Q: How can a small helical binder grip a surface where exposed hydrophobic side chains lie among charged residues and open backbone? The target is a mycobacterial cyclopropane-fatty-acyl-phospholipid synthase, paired with a 63-residue minibinder.

Target sequence: MRIQGWEQFDEPVDRIVSLGAFEHFADGAGDAGYERYATFFKKYYDLLPDDGRMLLHTIVVPNAEEGKAMGLKVNMTLLRFISFILKEIYPGGKLPQVDLVDKYATDAGFKIERHHFIGKNYVPTLTAWGDALEAHKEEAIALKGQETYDIYLKYLRGCSDLFRDGYTNVCQFTMVK

Starting binder: SLFYHNDEALEDMDDEEIENYAYFLLMEMVLDSLFNGYEFTDEEVKERVEEEIEAIKEWKKNR

Computed backbone of the complex, before any changes:
């Protein structure tokens, strides 16, 4: 993940799984993807010392119950935008839900000590990048072409809105043995 | 059906809330399918949303 933001770690940890890494660990389809999550957490549980701590840092999305509680609206326009992101910007990425991460970590033996949400920290950066790209539109088109300009402007504006409104977030999970 | 069984979350939804919840369930499905190499068309998504709407309404009716 190339989204700039505040990745601050305020607790001592033995291992850090960084933003952009976890989203690509679950290779495979359907139930096989779940098996890869289980394998991932078991691997790190076994690698850590007995009092070990892991910080997992990933983009997350709300589940339907969380979305209802937050008052979020989902329609075809939003689904098309998210599909666009995953096809054009992050092919092969998976955006996990918090409860999915919690489930597989606890099944492997971890206890979840903390969820720390920092997604709103990404909004000013994405907005500023969108403003800069648009302010230099003709130059950007001359360098990379109209299609590339349109793709990245759409991405920057849409992602800023997603983080602002809570359709995406960034969660730092503190996991202990 | 893609919706999870959580009686308290579902019990008081009106028709607009049911439609929105169904779209949210489909968002999860769309994300998982792209990860697994399958891209739903818009028409497929709309068909699956309607299926989820009907499933939720039937569940409520049988409560």

A: It has to cover nonpolar surface while leaving polar groups a partner or access to water. All structures and binding effects here come from prediction rather than measurement. Each trial alters the incumbent, the best binder so far.

Q: Does A to L at position 9 bring about stronger binding than the starting design's?

A: No, predicted binding is about the same. In helix 1, alanine only grazes the target's K68, while leucine rests against both E65 and K68. Contacts elsewhere are traded, and A9 stays.

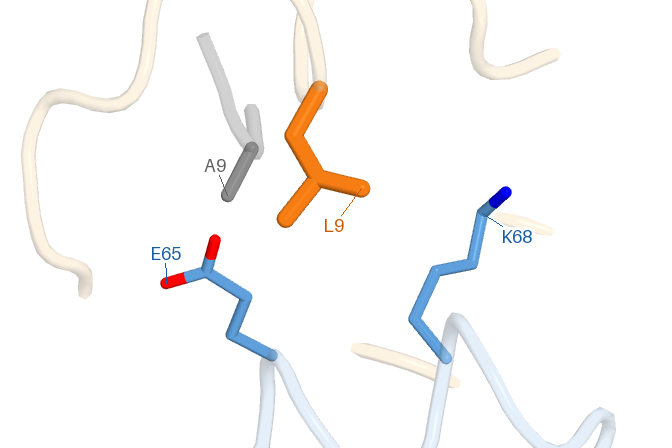
A to L at position 9, with the old side chain gray, the new one orange, and target E65 and K68 blue. Here and below, any dashes link polar atoms that lie close in one sampled model; a bond that most other predictions lack is treated as absent in the text.

Q: How does K to L at position 46 change affinity?

A: It probably raises it, making this the incumbent. Both side chains reach from helix 3 to the target's M76, but leucine plausibly suits that nonpolar neighbor better. The pose shifts too, bringing binder L26 onto target L79 and breaking binder E16's salt bridge to target K73.

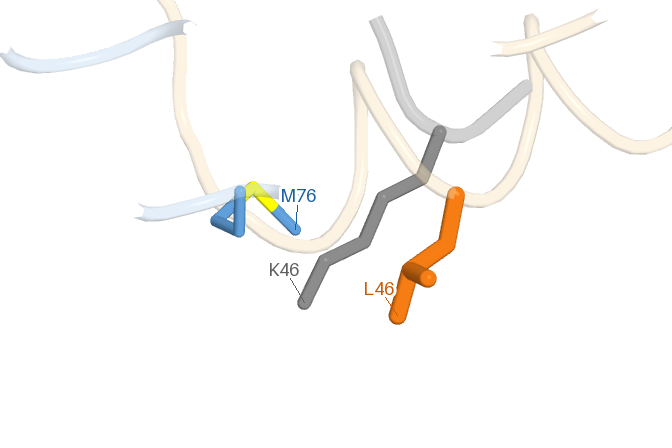
K to L at position 46, beside target M76.

Q: Would swapping the incumbent for the variant with F to W at position 24 improve our hit?

A: No, it is a predicted setback. On helix 2, F24 nestles among target P62, N63, A64, G67, L72 and V74. Tryptophan keeps these, reaches target Y167 and hydrogen-bonds to L72's backbone, but contacts elsewhere disappear, perhaps because of its bulk.

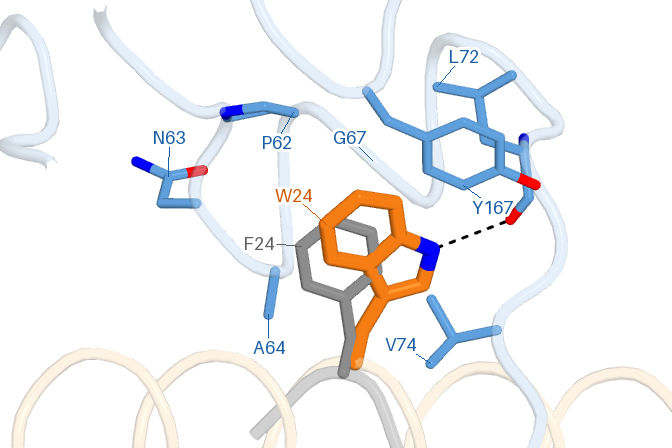
F to W at position 24, among target residues including A64, L72, V74 and Y167.

Q: Does the variant with L to M at position 26 gain or lose affinity?

A: Neither; modelled affinity is conserved, and L26 stays. Either hydrophobic side chain lies against target L79 from helix 2, though the pose shifts.

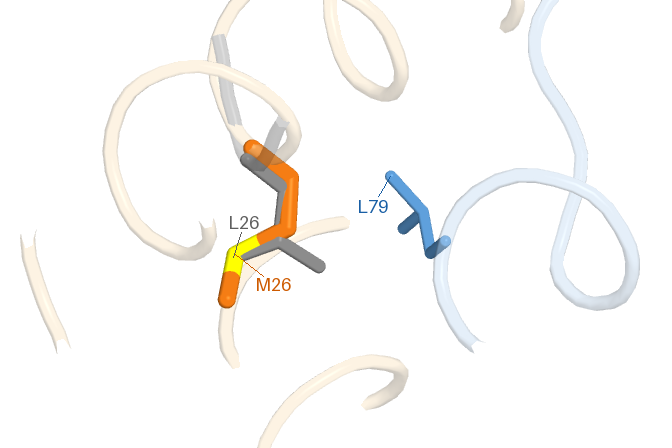
L to M at position 26, beside target L79.

Q: Does N to F at position 6 strengthen binding?

A: No, predicted binding weakens sharply. The loop asparagine touches target E65, while the variant cannot be placed reliably. An aromatic ring may be a poor neighbor for that carboxylate.

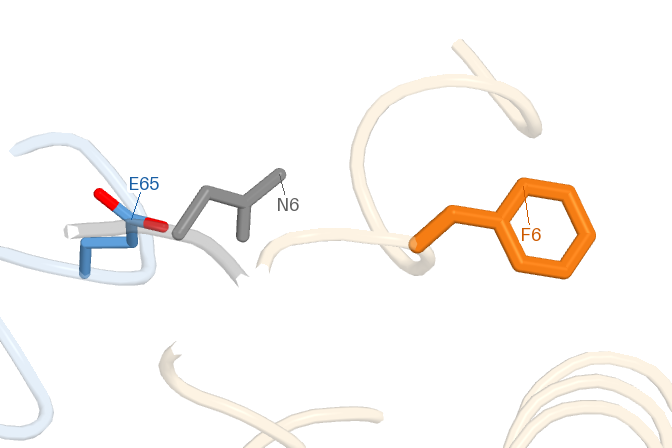
N to F at position 6, overlaid on the earlier pose near target E65.

Q: How does affinity change with D to Y at position 7, E to S at position 28 and L to Y at position 34 together?

A: It probably falls steeply, and no dependable pose emerges. D7 in helix 1 has no stable contact. In helix 2, E28 hydrogen-bonds to target Q97 and the A64 backbone, while L34 meets target A29 and G30. No single substitution can be blamed.

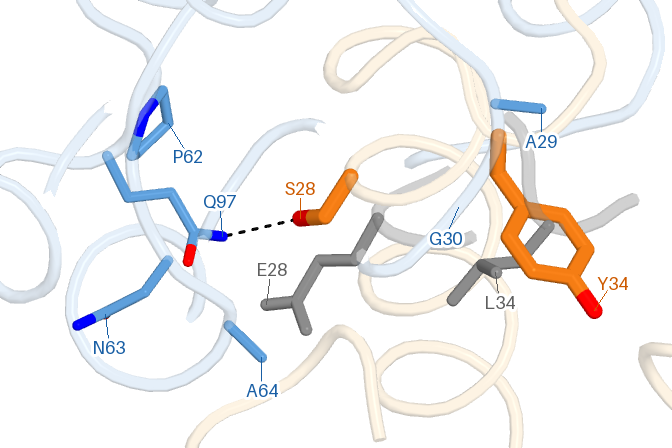
E to S at position 28 and L to Y at position 34, near target A29, G30, A64 and Q97.

Q: Would L to I at position 46 improve our hit?

A: No, a setback is predicted. Leucine sits against target M76, whereas isoleucine hardly reaches it and the pose moves. Branching nearer the backbone seems to fit less well, despite similar hydrophobicity.

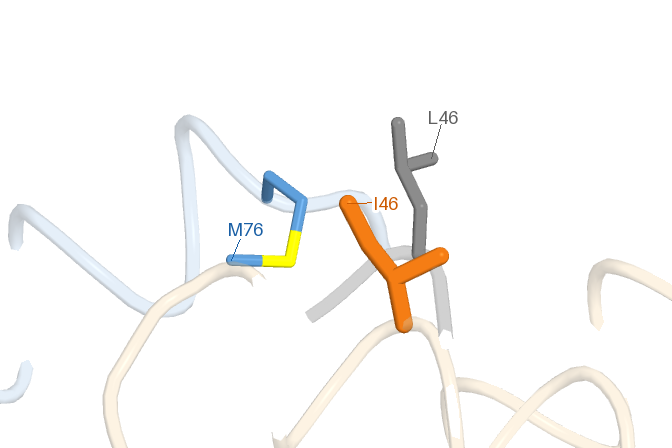
L to I at position 46, beside target M76.

Q: Is affinity gained or lost by combining A to L at position 9, F to L at position 24 and L to M at position 26?

A: It is gained in the prediction, and all three enter the incumbent. L9 settles on target K68, and M26 keeps target L79. L24 retains target A64, G67 and V74, exchanging P62, N63 and L72 for K68 as the pose shifts. The substitutions at 9 and 26 look neutral singly, hinting at 24, but no variant isolates it.

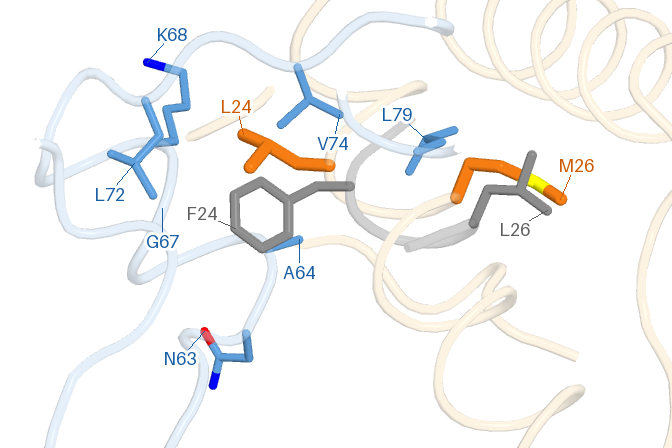
F to L at position 24 and L to M at position 26, near target A64, K68, V74 and L79.

Q: Does M to D at position 13 bring stronger binding?

A: No, computed binding matches the incumbent's, so M13 stays. This loop residue exchanges packing against target K68 for a salt bridge to it, apparently an even trade.

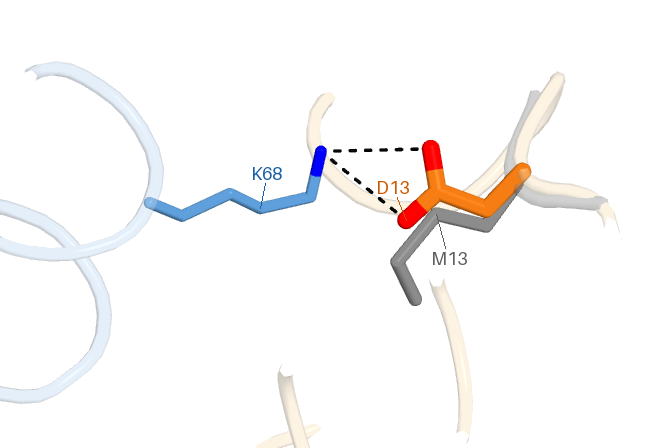
M to D at position 13, beside target K68.

Q: How does L to S at position 24 change affinity?

A: It probably lowers it greatly. Of leucine's target partners, A64, G67, K68 and V74, serine keeps only A64. It seems too small and polar to cover this patch.

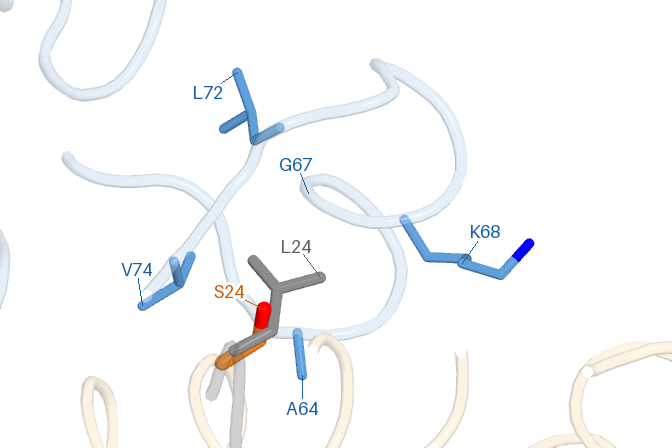
L to S at position 24, near target A64, G67, K68 and V74.

Q: Would M to R at position 27 improve on the incumbent?

A: No, it is a large predicted setback. From helix 2, methionine contacts target V74, L79 and I82; the arginine variant has no trustworthy placement. Burying a charge among those hydrophobic residues is likely costly.

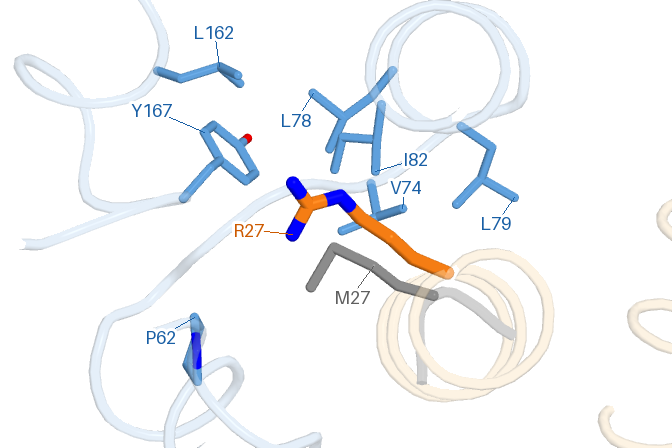
M to R at position 27, overlaid on the earlier pose near target V74, L79 and I82.

Q: Does M to I at position 26 gain or lose affinity?

A: Neither, by prediction, and M26 stays. Isoleucine gives up steady contact with target L79, suggesting that this position contributes little.

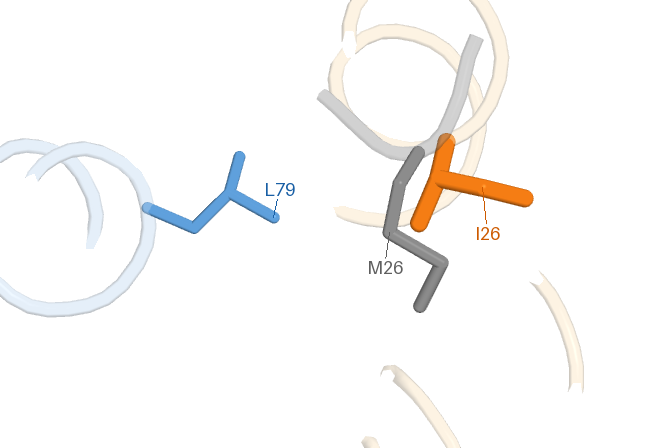
M to I at position 26, beside target L79.

Q: Does N to L at position 20 make binding stronger?

A: No, it is expected to be far weaker. N20, on helix 2, hydrogen-bonds to the backbone of target L72 and V74. Leucine's side chain cannot do that, which may explain why no convincing pose remains.

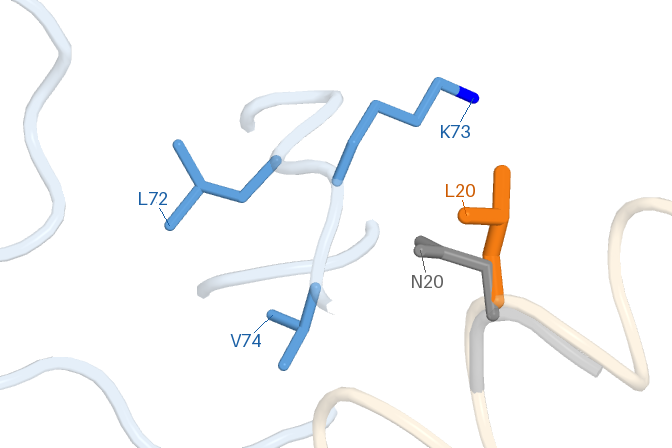
N to L at position 20, overlaid on the earlier pose near target L72, K73 and V74.

Q: What does L to H at position 24 do to affinity?

A: It probably cuts it severely. Histidine keeps target A64, G67 and V74, loses K68, and hydrogen-bonds to L72's backbone. That bond may not repay the cost of taking a polar ring out of water.

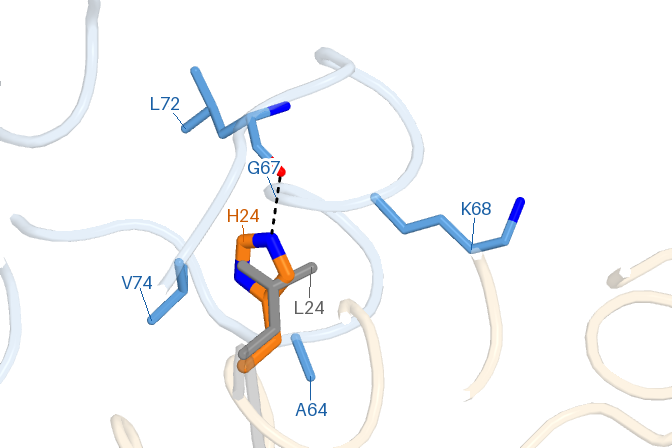
L to H at position 24, near target A64, G67, L72 and V74.

Q: Would adopting D to W at position 42 improve our hit?

A: No, the prediction is a major setback. D42, in helix 3, touches target M76 and forms a salt bridge with target R80. The variant finds no reliable pose, plausibly because tryptophan removes the charge and adds bulk.

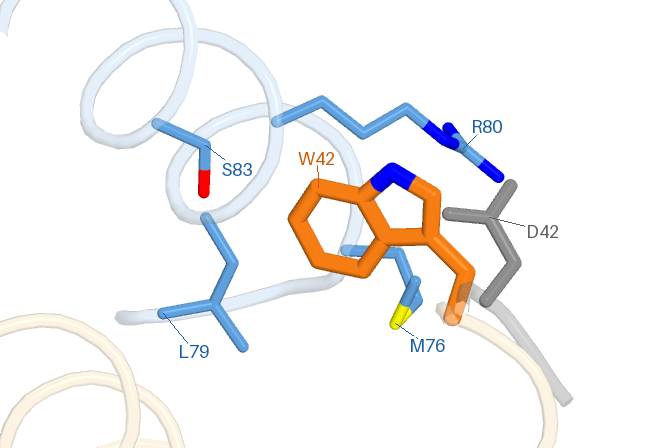
D to W at position 42, overlaid on the earlier pose near target M76 and R80.

Q: Is affinity gained or lost with E to G at position 28?

A: Neither; predicted affinity holds, and E28 stays. Glutamate touches target N63 and bonds to A64's backbone, while glycine merely brushes target Q97. Those glutamate contacts appear dispensable.

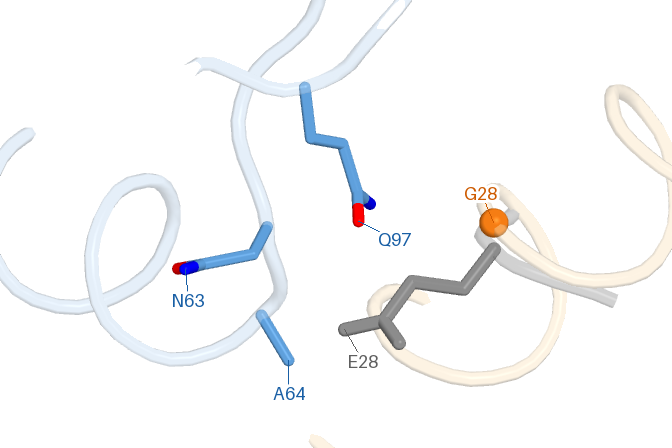
E to G at position 28, near target N63, A64 and Q97.

Q: Does L to H at position 34 bring about stronger binding?

A: Yes, stronger binding is predicted, and H34 joins the incumbent. Leucine by now lies against target S83 and L86. Histidine keeps both, reaches K87 and hydrogen-bonds to S83, so it may better suit this partly polar stretch.

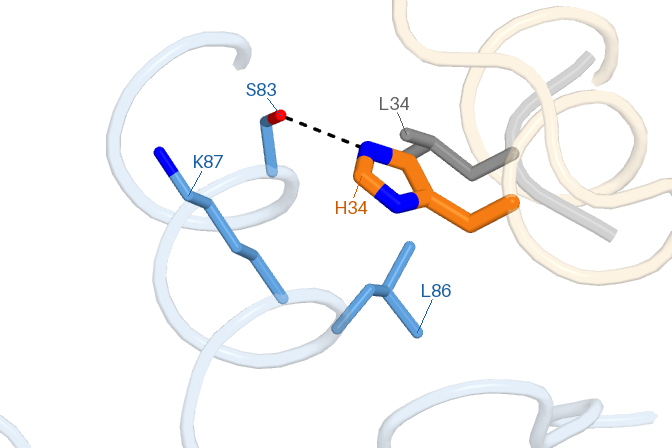
L to H at position 34, near target S83, L86 and K87.

Q: How does V to I at position 30 change affinity?

A: It probably raises it, and I30 is kept. On helix 2, valine only skims target I82, S83 and L86, whereas isoleucine presses against L79. The extra carbon may improve the fit, though other contacts change too: binder H34 gains a bond to target L86's backbone, and binder M27 leaves target V74 and I82.

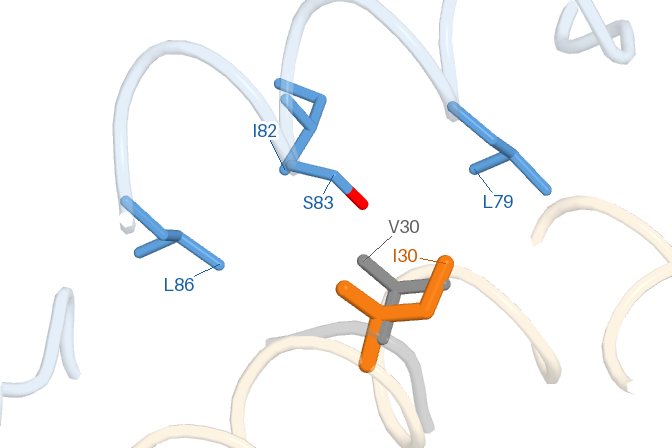
V to I at position 30, near target L79, I82, S83 and L86.

Q: Which design is best overall?

A: The one carrying L9, L24, M26, I30, H34 and L46. It is predicted to bind far better than the start, with a confidently modelled interface.

Final binder: SLFYHNDELLEDMDDEEIENYAYLLMMEMILDSHFNGYEFTDEEVLERVEEEIEAIKEWKKNR

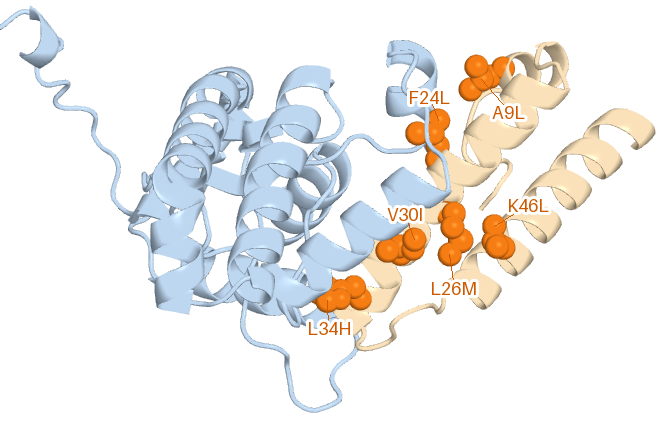
The final complex, with the target pale blue, the binder pale orange and side chains that differ from the start as orange spheres.

Q: What does this target want from a binder?

A: The predictions favor an interface carried by helix 2 and supported by helix 3. Hydrophobic side chains need to fit: leucine at 24 against target A64 and V74, methionine at 27 and isoleucine at 30 against target L79, and leucine at 46 against target M76. The favored polar residues have partners: asparagine at 20 for the target's L72 and V74 backbone, aspartate at 42 for its R80, and histidine at 34, which ends up bonding to the backbone of its L86, Y90 and G92.

Binder positions 9, 13, 26 and 28 appear more tolerant. The predictions argue against serine, histidine or tryptophan at 24, arginine at 27, isoleucine at 46, and replacing the binder's N6, N20 or D42 with large hydrophobic residues.